Q: The target is a lysozyme inhibitor LprI family protein from Novosphingobium, or possibly one domain of it: MGPQTGNVHWGLERSECRRLSELDALLNRTYQSKMRSLSPKDRLSLRDSQRAWLAGLNESCGLGNDAKILDEATSDCFADEVRKRIAQLQQY

The starting binder is a nanobody, numbered sequentially along its chain: QVKLQESGGGLVQPGGSLRLSCASSVPLSSFQPMGWYRQAPGKQRELVAGIFSSGITLYADSVKGRFTISRDDAKNTVFLQMNSLTTEDTAVYYCNARSGDGPDSTDYWGQGTQVTVSS

Predicted complex (target, then binder):
Amino acid sequence: MGPQTGNVHWGLERSECRRLSELDALLNRTYQSKMRSLSPKDRLSLRDSQRAWLAGLNESCGLGNDAKILDEATSDCFADEVRKRIAQLQQY
Amino acid sequence: QVKLQESGGGLVQPGGSLRLSCASSVPLSSFQPMGWYRQAPGKQRELVAGIFSSGITLYADSVKGRFTISRDDAKNTVFLQMNSLTTEDTAVYYCNARSGDGPDSTDYWGQGTQVTVSS
């Protein structure tokens, strides 16, 4: 029996969602910082790379086109993929 | 004052499509994440889809493959494209956005828009 039955905010306060929100914020900061440091041509390349990475995220976690919401396994996979992407962006 | 206004609901036949919009009175960058919830009569409000500022999306199993959440930061608007609708999608749909961090976070809700799928 999960804790979701009394949650009037319908899962946005779940630890999985909070963890993803924190990692997402770090991903965003990392991406924007790199964008600011790049030439206009390289910014377009990074933007396209980020869009491709986002488009492939569900498949990387075995989910097809859409992610399952509020699943612990999905959260763990997305968290791992976001951490990997942050490291890749730092090297870009 | 933060205001969220949903639109796009209505009556539609099974198999049809609707596009919901949620307009924000402030930039969407003020929120992390945003999402759509729904509540059918006699049921609890449930998360339908969520979207983070990076573009990462999450969906309930019941709508996966049929619904698409997206955001347009220039228009301060989040969308829910709903395809292949069934009577089980009948509900009031609410836009939600979360602002702040840690214990100071605040959830904002729209007034809701009715979606009715009926033959």
């Amino acid at each position: 029996m999960g804790p979701q039955t009394g949650n009037v905010h319908w899962g946005l306060e779940r630890s999985e969602c909070r963890r993803l929100s924190e990692l997402d914020a770090l991903l965003n900061r990392t991406y924007q910082s790199k964008m600011r440091s790049l030439s206009p041509k390289d910014r377009l390349s990074l933007r396209d790379s980020q869009r491709a990475w986002l488009a492939g995220l569900n498949e990387s976690c075995g989910l097809g086109n859409d992610a399952k919401i509020l699943d612990e396994a999905t959260s763990d996979c997305f968290a791992d993929e976001v951490r990997k992407r942050i490291a890749q962006l730092q090297q870009y | 004052q933060v205001k969220l206004q949903e639109s796009g609901g209505g009556l539609v036949q099974p198999g049809g499509s609707l596009r919901l919009s949620c307009a924000s009175s402030v930039p969407l960058s003020s929120f992390q994440p945003m999402g759509w919830y729904r509540q059918a009569p006699g049921k609890q409000r449930e998360l339908v889809a969520g979207i983070f500022s990076s573009g990462i999306t999450l969906y309930a199993d019941s709508v996966k493959g049929r619904f698409t959440i997206s955001r347009d930061d220039a228009k301060n608007t989040v969308f829910l494209q709903m395809n292949s609708l069934t009577t089980e999608d009948t509900a009031v749909y609410y836009c939600n956005a979360r602002s702040g961090d840690g214990p100071d976070s605040t959830d904002y809700w729209g007034q809701g828009t009715q979606v009715t799928v009926s033959s």

Where do they meet?

A: On a largely helical surface and its neighbouring loops. In the nanobody's CDR2 loop, Phe52 rests against target Leu20, Ser21 and Asp24, while Ser53 and Ser54 hydrogen-bond to that aspartate. CDR1, CDR3 and the framework add further contacts. All structures and binding effects here are computed, with nothing measured in a laboratory.

Q: What does the first round, Gly55→Lys in CDR2, do?

A: It is predicted to stabilize the complex and becomes the working design. Either residue only grazes target Leu54, so local contacts don't explain the gain. Elsewhere, binder Ile56 reaches target Trp53 and binder Arg98 engages target His9, while binder Asp61 loses its salt bridge.

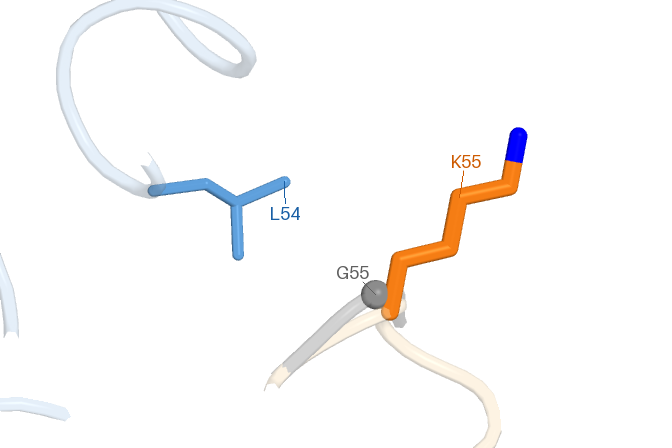
Gly55→Lys near target Leu54, with the old residue gray, the new orange and target residues blue. These views use one predicted model apiece and draw its polar contacts as dashes; some don't hold up in repeat predictions, and the text doesn't count them.

Q: And Ser53→Leu in CDR2 with Asp104→Glu in CDR3?

A: Predicted binding improves, and both are kept. Leucine preserves the backbone hydrogen bond to target Asp24 and adds packing against Ala25 and Asn28. Position 104 has no lasting contact either way, so leucine is the likelier contributor, though neither mutation is isolated.

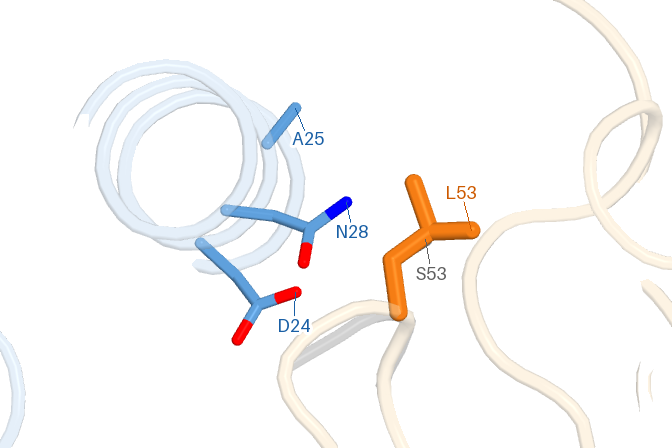
Ser53→Leu with target Asp24, Ala25 and Asn28.

Q: What about Phe52→Val?

A: It is predicted to bind far worse. The ring covers target Trp10, Leu20, Ser21 and Asp24, whereas the variant has no reliable placement. Valine is probably too small to span that patch.

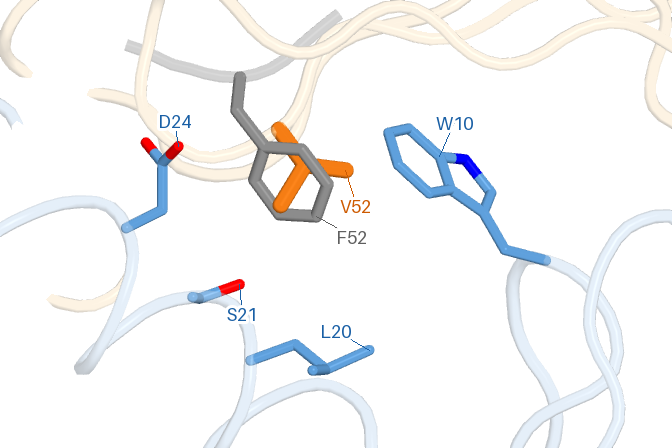
Phe52→Val overlaid on the earlier pose, with target Trp10, Leu20, Ser21 and Asp24.

Q: Ile56→Leu in CDR2, together with Arg98→His in CDR3?

A: The pair is predicted to destabilize the complex greatly. Isoleucine sits against target Trp53, Leu54 and Leu57, and arginine lies near the like-charged target Arg14. No dependable pose emerges, and either mutation could be responsible.

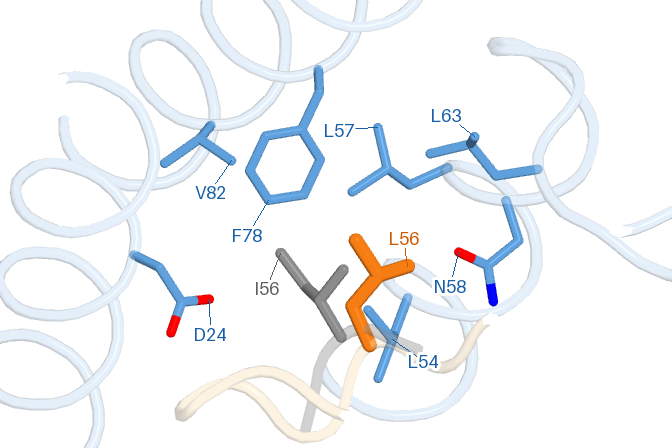
Ile56→Leu among target Leu54, Leu57 and Phe78.

Q: How does Gly50→Glu in CDR2 fare?

A: Much worse binding is predicted, with an uncertain pose. Glycine just brushes target Trp10, and there may be no room for a charged side chain.

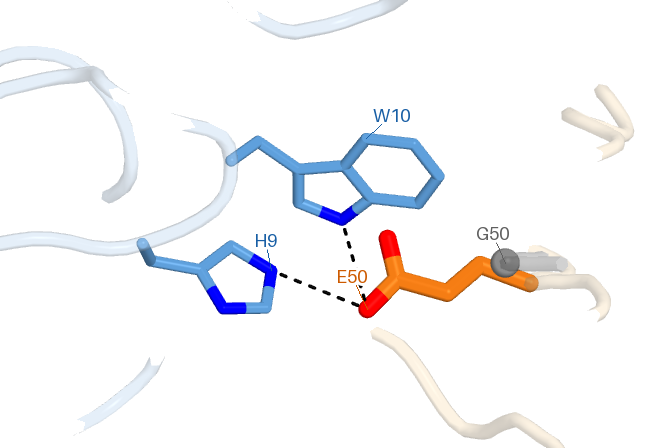
Gly50→Glu beside target His9 and Trp10.

Q: Suppose Phe52→Ile comes with Ser54→Tyr?

A: That variant is predicted to bind far worse, in a different pose. Isoleucine retains target Leu20 and Asp24 but loses Trp10 and Ser21. Tyrosine gives up serine's hydrogen bonds to target Asp24 and its contact with Leu27, merely skimming Leu54 and Asn58. Both losses may matter.

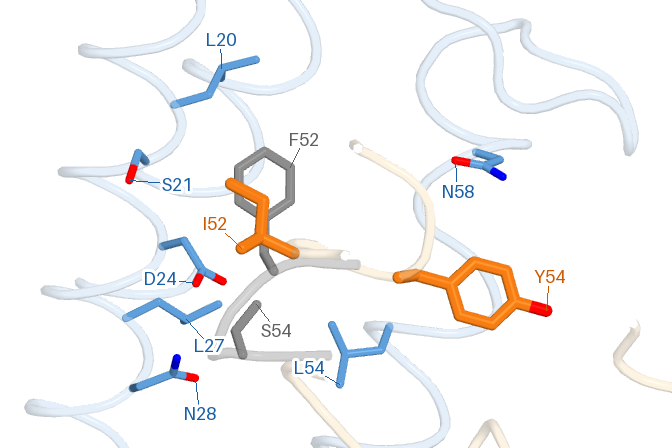
Phe52→Ile and Ser54→Tyr with target Leu20, Asp24, Leu54 and Asn58.

Q: And Ile51→Tyr, also in CDR2?

A: Strong destabilization is predicted, with no settled pose. Isoleucine hardly meets target Trp10, so contacts explain little; a bulky ring might disturb the loop itself.

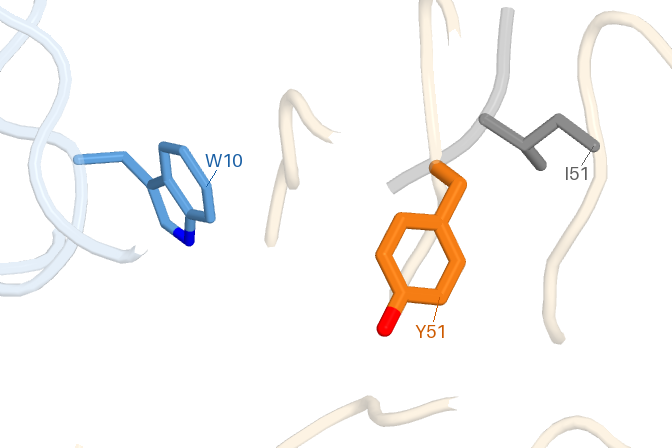
Ile51→Tyr near target Trp10.

Q: What happens with Gln32→Lys in CDR1?

A: It is predicted to bind better and joins the working design. Glutamine hydrogen-bonds to target Asp24 and the Ser21 backbone; lysine instead lies against Ala25. The pose shifts: binder Pro33, Phe52 and Leu58 leave target Trp10, while binder Pro33 and Leu47 meet target Leu12. This repacking may outweigh the lost hydrogen bonds.

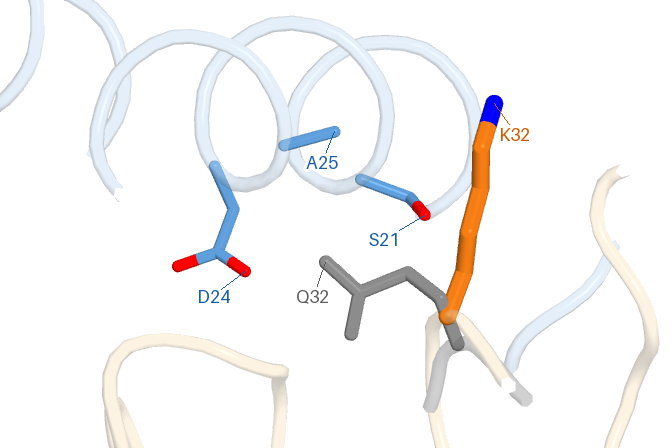
Gln32→Lys with target Ser21, Asp24 and Ala25.

Q: What about Tyr59→Asp in CDR2?

A: The complex is predicted to be much less stable, and the nanobody cannot be placed reliably. Tyrosine only skirts target Ala67, Lys68 and Ile69, so its ring may matter more for supporting the nanobody's own structure.

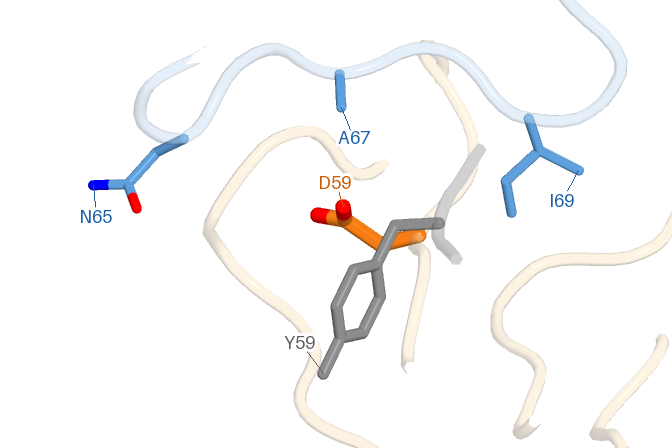
Tyr59→Asp overlaid on the earlier pose, near target Asn65, Ala67 and Ile69.

Q: And Tyr59→Asp combined with Pro33→Val in CDR1?

A: Again the prediction is far worse binding, without a clear pose. Proline contacts target Leu12, but Tyr59→Asp is already damaging alone, so valine's effect is unknown.

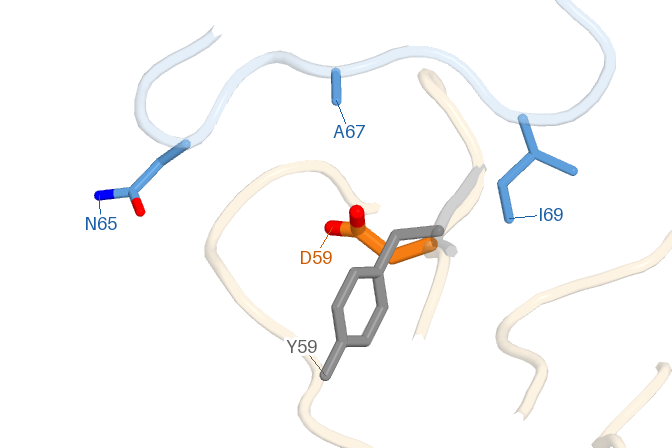
Tyr59→Asp from this pair, overlaid on the earlier pose near target Asn65, Ala67 and Ile69.

Q: How about Phe52→Ala with Arg98→Lys?

A: Together they are predicted to destabilize the complex severely. In a shifted pose, alanine touches target Trp10 instead of Leu20, Ser21 and Asp24. Lysine avoids arginine's proximity to target Arg18 but finds no steady partner. Losing the ring plausibly hurts, as with valine.

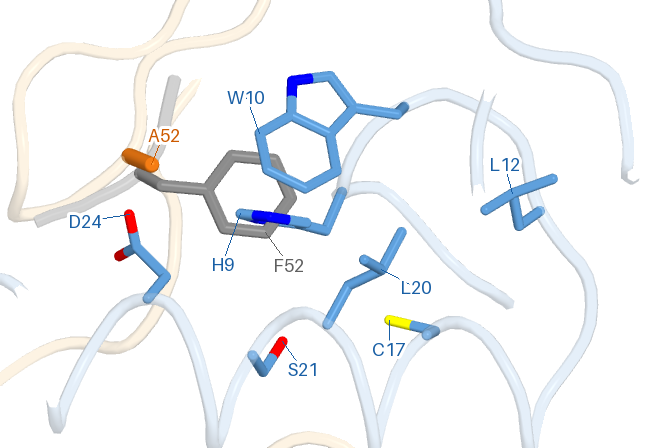
Phe52→Ala with target Trp10, Leu20, Ser21 and Asp24.

Q: What does a round with Gly50→Asn and Ile56→Thr give?

A: Far weaker predicted binding, and no trustworthy pose. Glycine lies just within reach of target Leu12, while isoleucine nestles against target Trp53, Leu57 and Phe78. Asparagine could crowd the interface, and polar threonine could suit that hydrophobic patch poorly; their effects aren't separated.

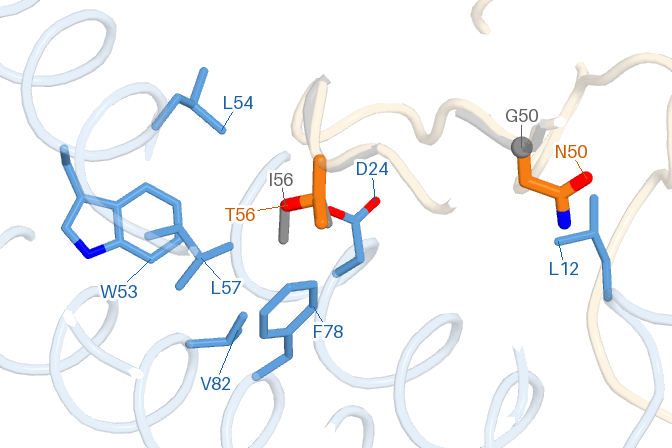
Gly50→Asn and Ile56→Thr overlaid on the earlier pose, with target Leu12, Trp53, Leu57 and Phe78.

Q: And Leu58→Ile in CDR2?

A: It is predicted to bind worse. The side chain trades target Ile69 and Phe78 for Trp10, Leu63 and Leu70, and the shifted nanobody loses contacts with target Gly11 and Leu12. Both residues are hydrophobic, so branching nearer the backbone presumably fits less well.

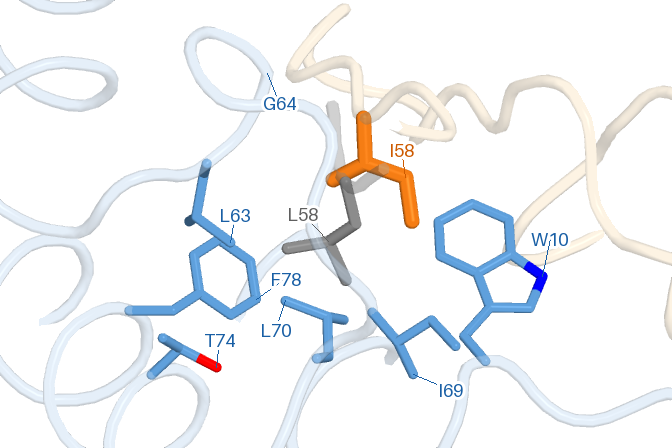
Leu58→Ile among target Trp10, Leu63, Ile69, Leu70 and Phe78.

Q: What of Arg98→Tyr?

A: This is predicted to destabilize the complex. Tyrosine removes the like-charge pairing with target Arg18 and contacts His9 and Cys17. However, the pose moves, taking binder Pro33 and Leu47 from target Leu12 to Trp10, which may cost more than the ring gains.

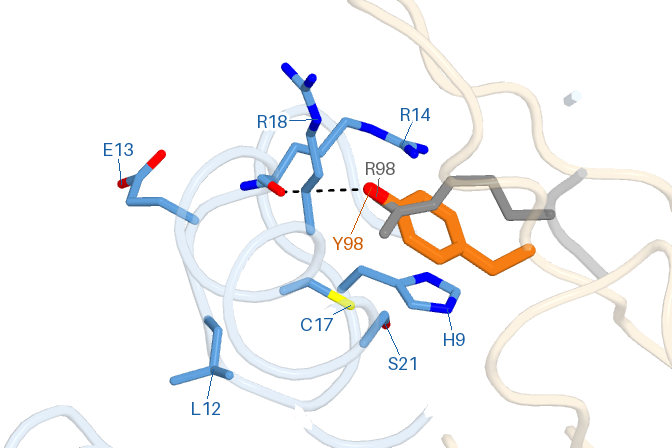
Arg98→Tyr with target His9, Cys17 and Arg18.

Q: How does Ile56→Met do?

A: Worse binding is predicted. Methionine keeps target Leu57 and Phe78 and adds Leu20 and Asp24, but loses Trp53. A compact, less flexible side chain may fill this spot better.

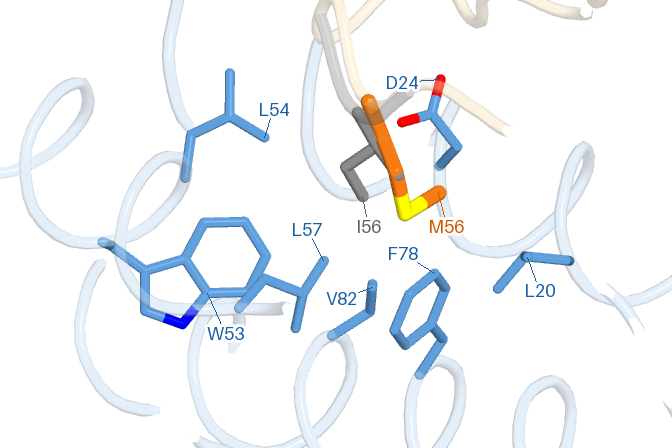
Ile56→Met among target Leu20, Asp24, Trp53, Leu57 and Phe78.

Q: And Phe52→Ile alone?

A: It is predicted to bind much worse. No convincing pose replaces the ring's fit against target Leu20, Ser21 and Asp24, suggesting that hydrophobicity without a broad, flat face is insufficient.

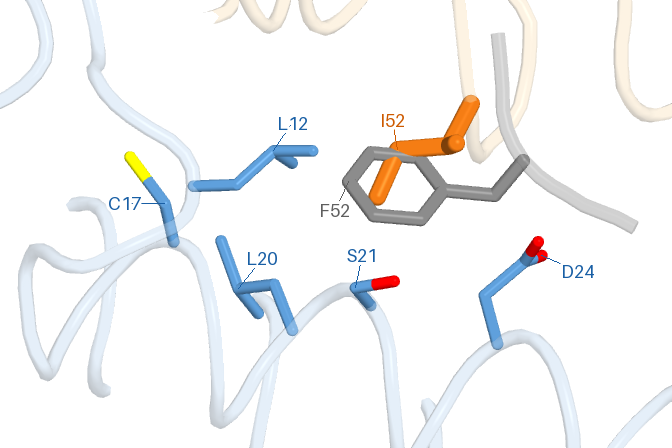
Phe52→Ile with target Leu20, Ser21 and Asp24.

Q: Ser54→Tyr alone?

A: A large loss of complex stability is predicted, leaving the pose unresolved. Serine hydrogen-bonds to target Asp24 through both backbone and side chain, an arrangement tyrosine is probably too large to reproduce.

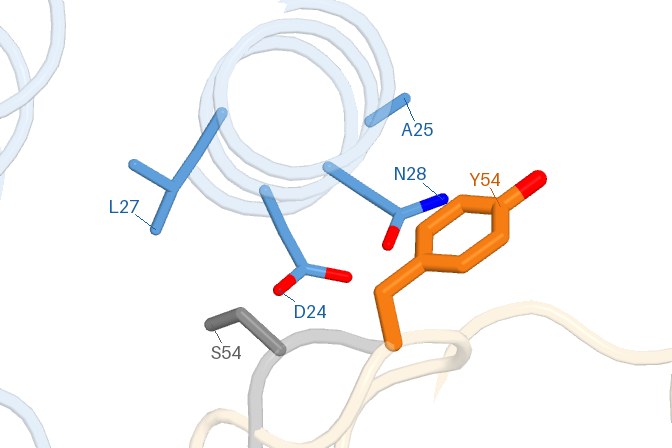
Ser54→Tyr with target Asp24, Leu27 and Asn28.

Q: What about Thr57→Ile in CDR2?

A: The variant is predicted to bind far worse. Threonine grazes target Phe78 and isoleucine grazes target Asn58 and Ala67, which explains little. The pose also slides from target Gly11 and Leu12 toward Trp10, so the harm may be indirect.

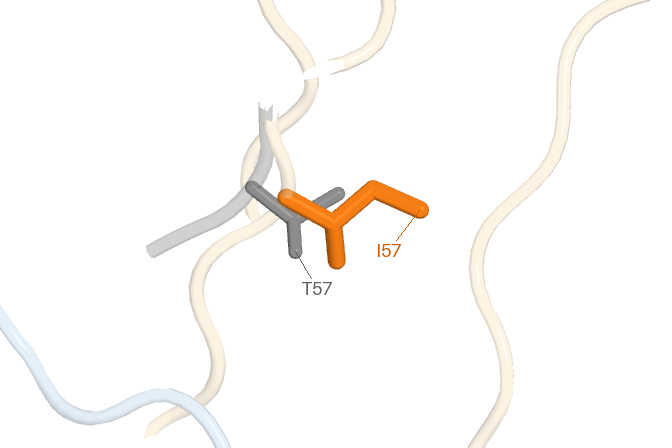
Thr57→Ile, with no target residue close enough to draw.

Q: Which design is best overall?

A: The one carrying Gln32→Lys, Ser53→Leu, Gly55→Lys and Asp104→Glu. It is predicted to bind far better than the start, with moderate confidence in its modelled interface: QVKLQESGGGLVQPGGSLRLSCASSVPLSSFKPMGWYRQAPGKQRELVAGIFLSKITLYADSVKGRFTISRDDAKNTVFLQMNSLTTEDTAVYYCNARSGDGPESTDYWGQGTQVTVSS

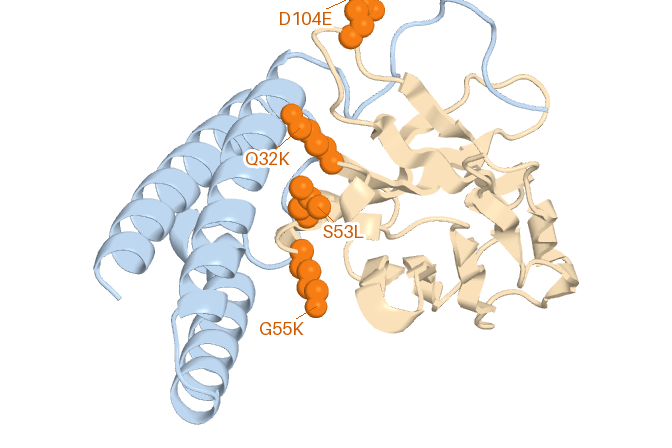
The final complex, with the target pale blue, the binder pale orange and mutated side chains as orange spheres.

Q: So what does this target want from a binder?

A: The predictions favor a closely fitted CDR2. That means phenylalanine's ring at 52 over target Leu20 and Ser21, a small hydrogen-bonding serine at 54 for target Asp24, and hydrophobic Ile56 and Leu58 around target Phe78. Lysines at 32 and 55 are favored too, as is Leu53 against target Ala25 and Asn28, though it only appears alongside binder Glu104.

They disfavor shrinking binder Phe52, enlarging Gly50 or Ser54, and reshaping Ile56 or Leu58. Several poorer variants also lose the packing against target Gly11 and Leu12. Even light contact doesn't make a position free to change: the mutations tried at binder Ile51, Thr57 and Tyr59 all sharply weaken predicted binding.